Editing a nanobody against the putative membrane protein YkoI

The target was the putative membrane protein YkoI from the Rhizobium/Agrobacterium group, possibly a single domain of it: MNMVRPQVLDGVKSGRYRSLREVLANVNMPEGSRLIDVDLRHMTGGDFYLLTIKDVSGRFRTLKVDARTGKPP

The starting nanobody, numbered sequentially rather than by an antibody scheme: QVQLQESGGGLVQPGGSLRLSCAASGLTGDIEALSWYRQAPGKERELVATTYVAFPSTQYADSVKGRFTISRDNAKNTVSLQMNSLKPEDTAVYYCNLLQDVGGKVEEYWGQGTQVTVSS

In silico complex, binder last:
Amino acid sequence: MNMVRPQVLDGVKSGRYRSLREVLANVNMPEGSRLIDVDLRHMTGGDFYLLTIKDVSGRFRTLKVDARTGKPP
Amino acid sequence: QVQLQESGGGLVQPGGSLRLSCAASGLTGDIEALSWYRQAPGKERELVATTYVAFPSTQYADSVKGRFTISRDNAKNTVSLQMNSLKPEDTAVYYCNLLQDVGGKVEEYWGQGTQVTVSS
């Protein structure tokens, strides 16, 4: 079951963070991979969406996107 | 201008079912998410269910899991909430909520609400 954290929704609603539609359009997902989770982390250097994907081999990987710009760092 | 119209509320006995619908019109961008919220007298408005369009995901409040189902009709810009096994605690005004993505910035819209009353 795919999960989107409540603070992601709040940040997008307030205009603090770019929409998930824009973020997903800016990310180069490996072919055949599937997005399974979106989290938001406050880190040194800013706020980031952490996108958890499952690749074709079943391995999990995390992609990092700047939540304020909507682009990979 | 974006407008949301809820329908399907009413009075039902405990254990009964209702189906709420929300029709969206006037969209100028893409839908980010559609949600149902509810507000009982004297309580804060609370999230009941969300369906994301940009990232296929549905979420439910713990109090309604297994009883309520959110669904979207792709052709009609309509979101529905099937409410089964209703309890008196589900009594509230139910609001449709839409997040529209306009150039990567999200705008929030609310419906006027529809009353659901679960009582003997």
């Amino acid at each position: 079951m795919n999960m989107v954290r409540p603070q992601v929704l709040d940040g997008v609603k307030s205009g603090r963070y770019r929409s998930l539609r824009e973020v997903l359009a800016n990310v180069n997902m490996p072919e055949g991979s599937r997005l399974i989770d979106v989290d938001l982390r406050h880190m040194t250097g800013g706020d980031f969406y952490l996108l958890t994907i499952k690749d074709v081999s079943g391995r999990f990987r995390t992609l990092k996107v700047d939540a304020r710009t909507g682009k990979p760092p | 201008q974006v407008q949301l119209q809820e329908s399907g509320g009413g009075l039902v006995q405990p254990g009964g079912s209702l189906r709420l619908s929300c029709a969206a019109s006037g969209l100028t961008g893409d839908i980010e998410a559609l949600s149902w919220y509810r507000q009982a007298p004297g309580k804060e408005r609370e999230l009941v269910a969300t369906t994301y369009v940009a990232f296929p995901s549905t979420q439910y409040a713990d109090s309604v899991k297994g009883r309520f189902t959110i669904s979207r009709d792709n052709a009609k810009n309509t979101v529905s909430l099937q409410m089964n096994s209703l309890k008196p605690e589900d009594t509230a005004v139910y609001y449709c909520n839409l997040l529209q993505d306009v150039g990567g910035k999200v705008e929030e819209y609310w419906g006027q609400g529809t009353q659901v009353t679960v009582s003997s």

All structures and binding outcomes described here were computed predictions, and none was measured.

1. Modeling suggested that, upon Pro56Ile, the binder retained about the same affinity for the target. In CDR2, the backbone of Pro56 had formed a hydrogen bond with target Asn2. Isoleucine gave up that bond and only grazed target Leu35, while the binder's Phe55 lost contact with target Val38. The starting design remained the current lead.

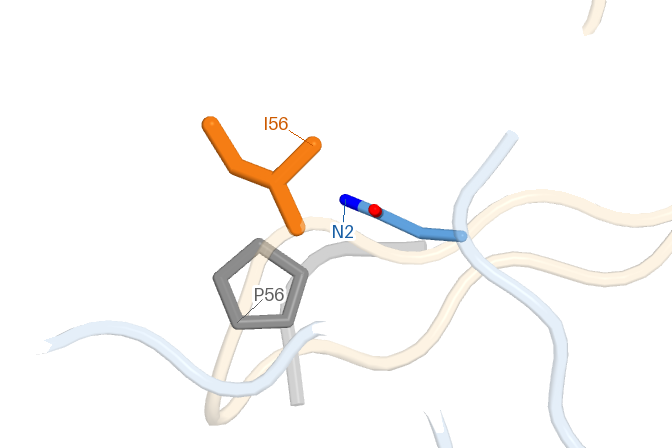
Pro56Ile near target Asn2, with the old side chain in gray, the new one in orange and the target's residues in blue. Dashes in these pictures mark polar contacts in a single prediction; the text follows the consensus of the predictions, so the two can differ.

2. Once Glu108Ser was introduced, the predicted interaction with the target weakened. Glu108, in CDR3, had formed a salt bridge with Lys13 on a target helix. Serine is short and neutral, so the loss of this charge pair was the likely cause, although the design could not be placed reliably on the target.

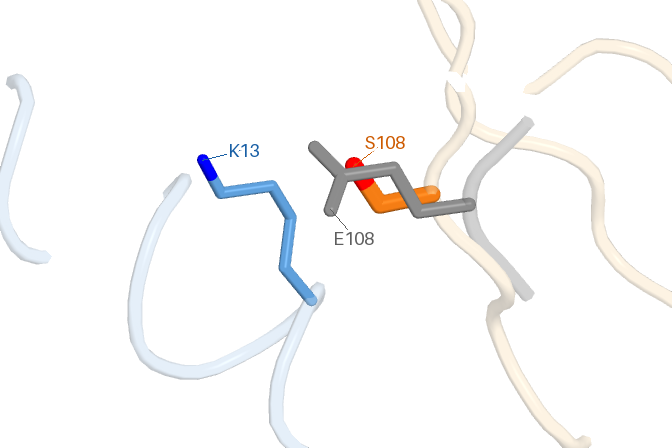
Glu108Ser, shown with target Lys13.

3. Glu32Ile: predicted binding deteriorated versus the current lead. Glu32, in CDR1, had rested against target Ser19 and Leu20 and hydrogen-bonded to the backbone of target Leu20 and Arg21. A carboxylate suits the start of a helix, where backbone amides often lack partners. No dependable complex emerged, but isoleucine's side chain could not have accepted those bonds.

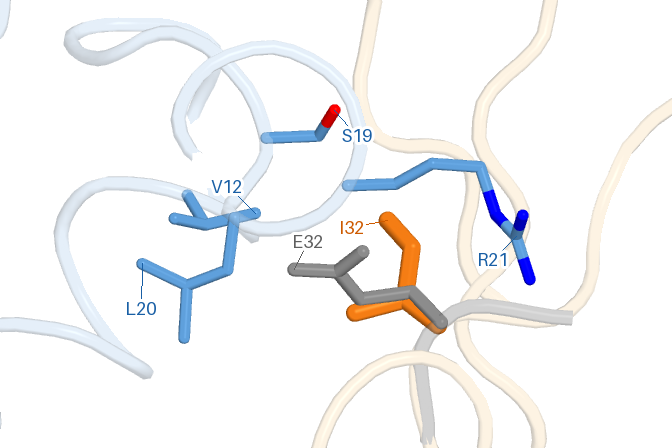
Glu32Ile laid onto the earlier design's pose, with target Val12, Ser19, Leu20 and Arg21.

4. The Leu99Tyr design was predicted to bind the target worse. Leu99, in CDR3, had lain against target Lys13, whose long hydrocarbon stem can partner a nonpolar side chain. The larger tyrosine may have crowded this spot, but the binding geometry was too uncertain to show it.

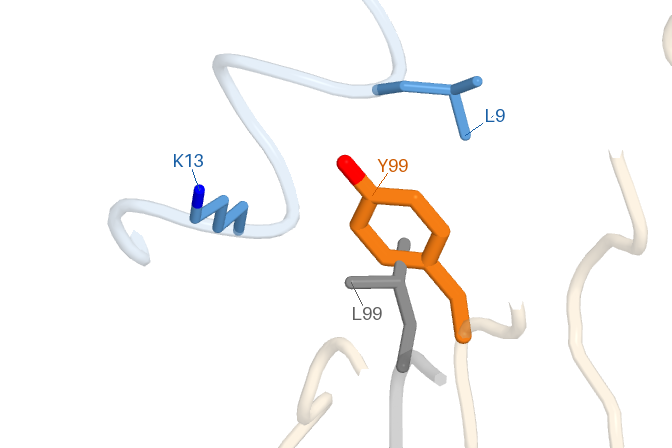
Leu99Tyr, shown with target Leu9 and Lys13.

5. Modeling suggested that, upon Ser57Asp and Gly104Ala together, the binder lost affinity. Ser57 in CDR2 had touched target Asn2 and hydrogen-bonded to its backbone, while Gly104 in CDR3 had shared a main-chain hydrogen bond with target Ser19. Either the added charge or the loss of glycine's flexibility could have been responsible. The design had no well-defined placement, and the two effects could not be separated.

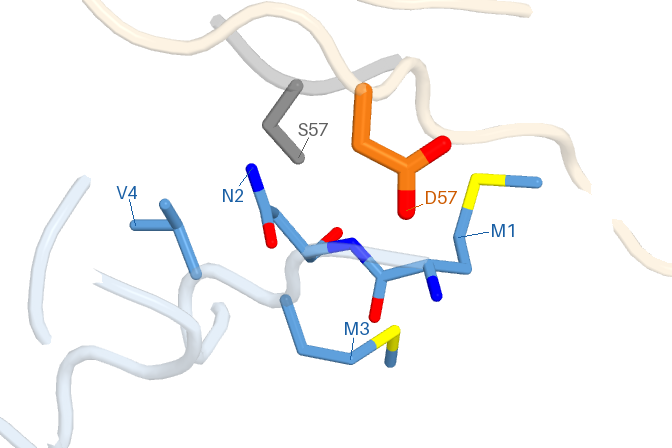
Ser57Asp laid onto the earlier design's pose, with target Met1, Asn2, Met3 and Val4.

6. Once Thr58Pro was introduced, the predicted interaction strengthened greatly. Thr58 in CDR2 had only brushed target Asn2, and proline made no lasting contact of its own. The gains lay nearby, where binder Phe55 reached target Asp37 and binder Gln59 settled against target Asn2. Because proline restricts the backbone, it may have held the loop in a shape suited to the target. This design became the current lead, and Thr58Pro was carried forward.

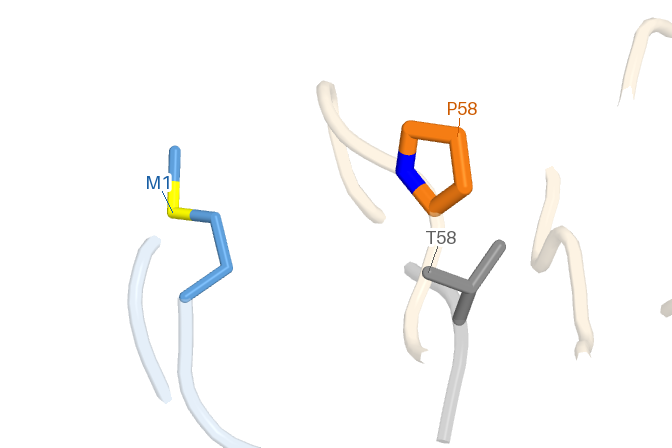
Thr58Pro, shown with target Met1.

7. Tyr52Phe: computed binding fell below that of the current lead. Tyr52 in CDR2 had contacted target Val4 and Leu20. Without the hydroxyl, the ring lay against target Val8, Leu9 and Leu20, and the binder shifted. Its Leu47 reached target Leu9 and its Gln59 bonded to the backbone of target Arg5, but its Glu32, Asp101 and Gly103 lost contacts with target Leu20, Ser19 and Arg18, respectively. Those losses apparently outweighed the gains.

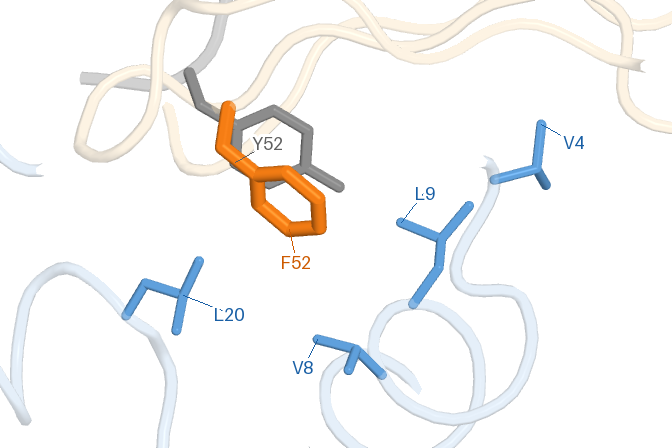
Tyr52Phe, shown with target Val4, Val8, Leu9 and Leu20.

8. The Glu32Tyr design was predicted to bind far worse. The edit removed the carboxylate that had bonded to the backbone of target Leu20 and Arg21, and no trustworthy bound arrangement was found. Since both an aliphatic and an aromatic replacement had fared poorly, the site seemed to call for glutamate's polar end more than for nonpolar surface.

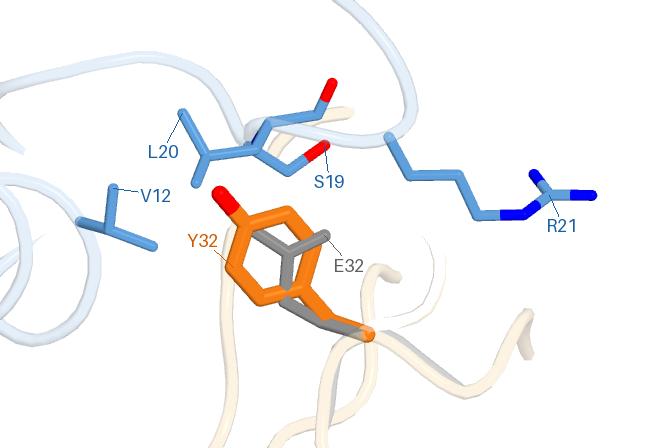
Glu32Tyr laid onto the earlier design's pose, with target Val12, Ser19, Leu20 and Arg21.

9. Modeling suggested that Phe55Ile cost the binder affinity. In CDR2, Phe55 had covered target Val4 and the target strand from Leu35 to Val38, whereas isoleucine reached only target Leu20 and Val38. The binder moved, bringing its Leu47 and Thr50 onto the target helix around Leu9, while its Tyr52, Gln59 and Asp101 each lost packing. Reduced coverage of the strand, together with this particular shift, may have accounted for the decline.

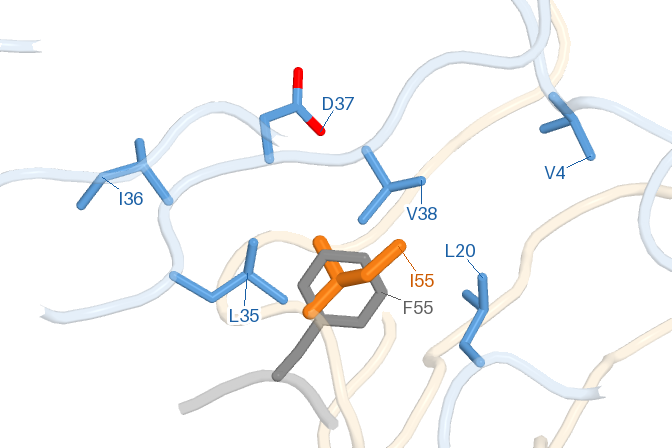
Phe55Ile, shown with target Val4, Leu20 and Leu35 through Val38.

10. With Ile31Trp in place, the modeled interaction weakened. Ile31 in CDR1 had made only glancing contact with target Arg21, and the tryptophan's backbone now hydrogen-bonded to that residue. Binder Val53 also met target Arg21, and binder Glu108 added packing against target Lys13. These contacts were all gains and did not explain the result.

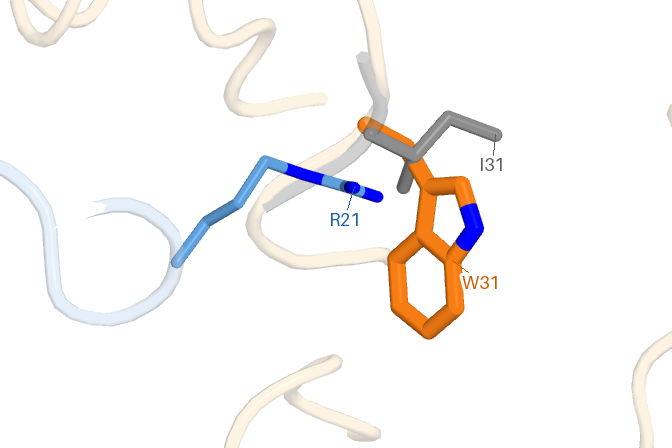
Ile31Trp, shown with target Arg21.

11. Ala54Leu: predicted binding deteriorated sharply versus the current lead. At this CDR2 position, leucine touched the same target helix residues as alanine, Leu20 and Leu24. However, binder Glu32 lost its packing on target Ser19 and Leu20 and its hydrogen bond to the latter's backbone. In this setting the extra bulk seemed to disturb a valuable neighbor, and new packing between binder Glu108 and target Lys13 did not compensate.

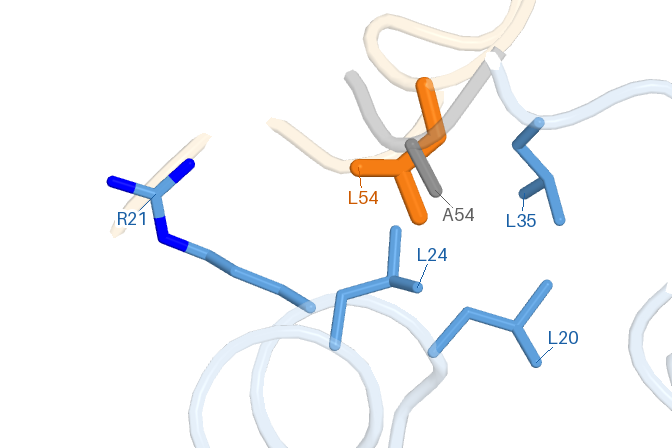
Ala54Leu, shown with target Leu20, Arg21, Leu24 and Leu35.

12. The Ser57Leu design was expected to bind the target less well. Neither serine in the current lead nor its replacement held a persistent contact with the target. The one contact lost was in another loop, between binder Leu99 and target Lys13, so any effect was probably indirect.

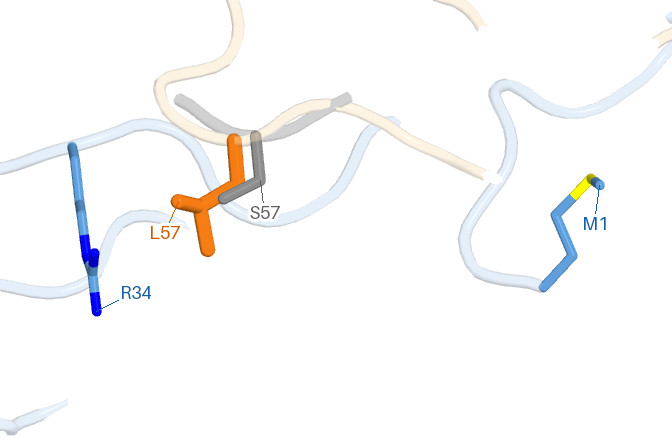
Ser57Leu, shown with target Met1 and Arg34.

13. Modeling suggested that, upon Asp101Asn, the binder lost much of its affinity. Asp101 in CDR3 had sat against target Ser19 and hydrogen-bonded to it. Asparagine is nearly the same size but neutral, which pointed to a role for the negative charge, perhaps in strengthening that bond or attracting nearby target Arg21. The design's position on the target remained unresolved.

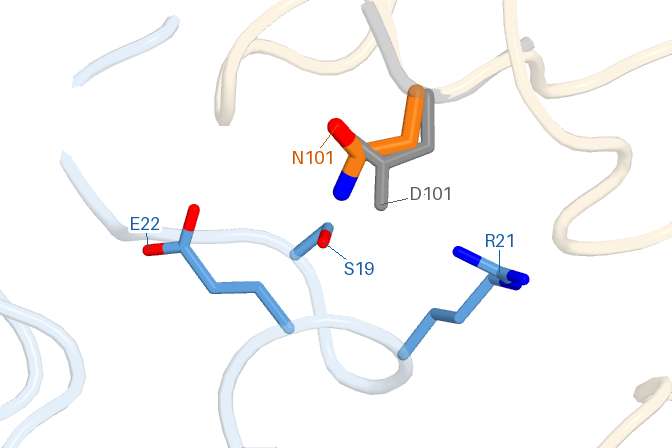
Asp101Asn laid onto the earlier design's pose, with target Ser19, Arg21 and Glu22.

14. Once Leu99Arg was introduced, the predicted interaction weakened severely. A positive side chain replaced the leucine that had rested on target Lys13, so repulsion was plausible, though there was no reliable complex to inspect. Taken with the tyrosine result, this suggested a preference for a nonpolar residue of moderate size.

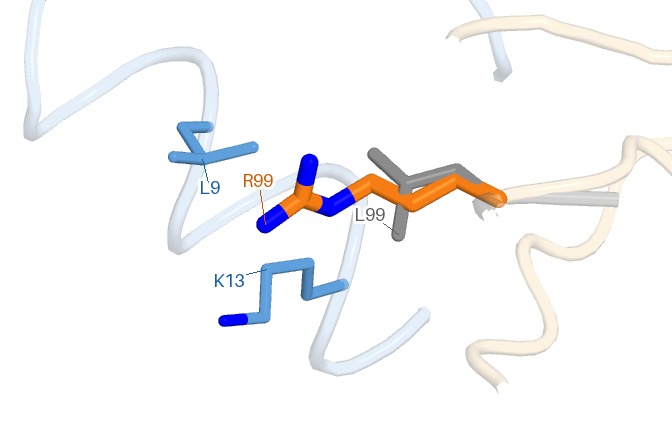
Leu99Arg laid onto the earlier design's pose, with target Leu9 and Lys13.

15. Asp101Glu: modeled binding declined relative to the current lead. Glutamate kept the hydrogen bond to target Ser19 and added a salt bridge with target Arg21, but it also approached the negative charge of target Glu22. Binder Gly103 lost its backbone bond to target Arg18, and binder Gly104 switched from target Ser19 to Arg18. Length, as well as charge, therefore appeared to matter here.

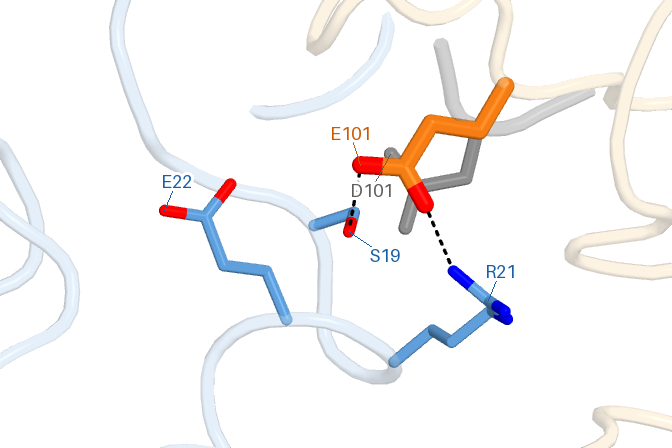
Asp101Glu, shown with target Ser19, Arg21 and Glu22.

16. The Pro56Ile design, this time built with Pro58 present, was predicted to bind the target better. Both proline and isoleucine lay against target Arg34, and the only added contact joined binder Glu108 to target Lys13, so the contacts explained little. In the starting design, where this edit had been neutral, Pro56 had a hydrogen bond to target Asn2 to lose. Here it had none, which may have tipped the balance. This design, carrying Pro56Ile and Thr58Pro, became the current lead.

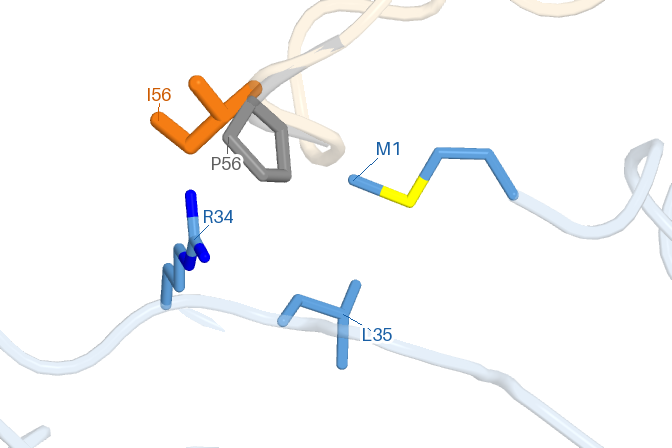
Pro56Ile, shown with target Met1, Arg34 and Leu35.

17. Modeling suggested that, upon Ala54Leu and Phe55Val together, the binder gained affinity. Leu54 met target Arg21 and Leu24, while Val55 kept only target Leu35 and Asp37 from the ring's broader footprint. The binder repositioned, gaining a backbone hydrogen bond from its Ile31 to target Arg21 and contacts from its framework Leu47 to target Val4 and Pro6. Its Asp30 salt bridge and Glu32 hydrogen bond with target Arg21 were lost, as was its Tyr52 contact with target Val4. The smaller valine may have made room for a leucine that had been harmful alone, but Ile56 was also new since then, and neither edit could be credited separately. Both were carried into the new current lead.

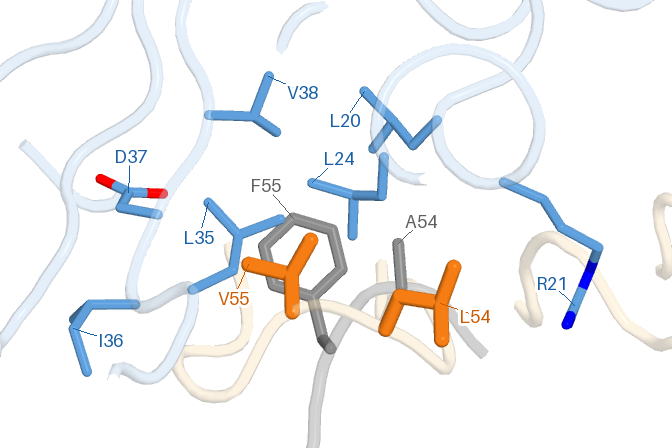
Ala54Leu and Phe55Val, shown with target Leu20, Arg21, Leu24 and Leu35 through Val38.

18. Once Thr50Ser and Leu54Arg were introduced, the computed interaction weakened greatly. Thr50 in CDR2 had pressed against target Leu9, which serine, lacking the methyl group, scarcely reached. Arg54 still contacted target Arg21 and Leu24, placing one arginine beside another. Binder Glu32 and Asp101 regained hydrogen bonds, but binder Ile31 lost its bond to target Arg21 and binder Asp62 left target Met3. Poorer packing, charge repulsion or both could have been responsible, and neither edit was kept.

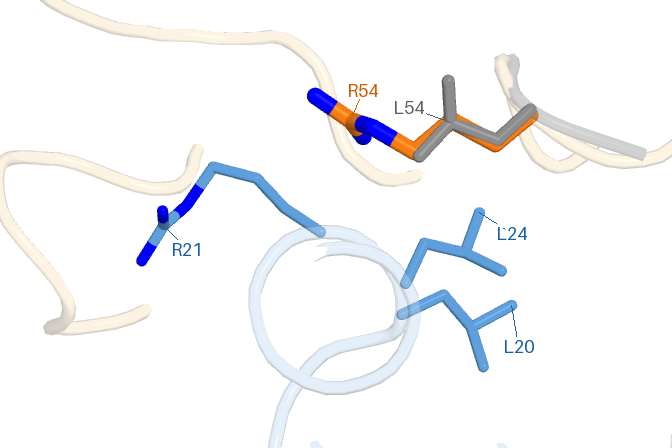
Leu54Arg, shown with target Leu20, Arg21 and Leu24.

The best overall was design 17, which combined Ala54Leu, Phe55Val, Pro56Ile and Thr58Pro. It was predicted to bind far better than the starting nanobody, and its interface was modeled with confidence.

Its sequence: QVQLQESGGGLVQPGGSLRLSCAASGLTGDIEALSWYRQAPGKERELVATTYVLVISPQYADSVKGRFTISRDNAKNTVSLQMNSLKPEDTAVYYCNLLQDVGGKVEEYWGQGTQVTVSS

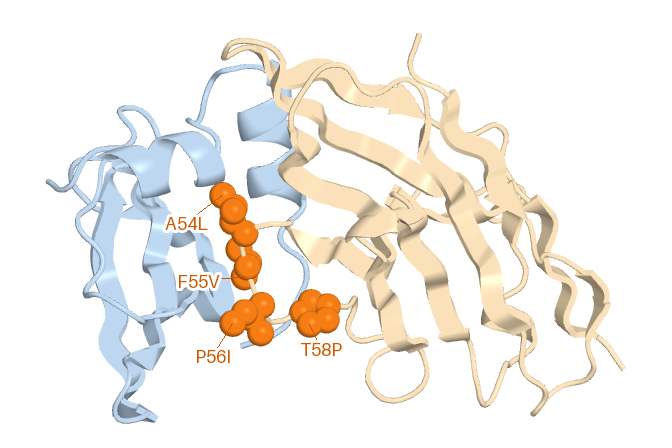
The whole final complex, with the target in pale blue, the binder in pale orange and the side chains that differ from the start as orange spheres.

The predictions favored a binder whose CDR2 lay along the target's Arg34 to Val38 strand, with proline at binder position 58 probably setting the loop's shape. Binder Val55 and Ile56 supplied nonpolar contacts there, and the main chain of binder Ile56 and Ser57 paired with that of target Leu35 and Ile36. Binder Gln59, Tyr60 and Asp62 held the target's N-terminal segment. The target's helices were covered by binder Leu47, Thr50, Tyr52 and Leu54, with tyrosine preferred to phenylalanine at 52 and leucine at 54 favored only in the company of Val55 and Ile56.

Around this core, the predictions favored acidic binder residues: glutamate at 32 for the backbone of target Leu20, and glutamate at 108 for target Lys13, with leucine nearby at binder position 99. Aspartate was the best residue tried at binder position 101, although it was not among the final contacts. They disfavored removing these acids, placing an aromatic or basic residue at 99, and enlarging 31 or 57. Serine at 50 with arginine at 54 was also disfavored, as was isoleucine alone at 55. Positions 54 to 58 were best judged together, since the predicted effect of an edit there depended on its neighbors.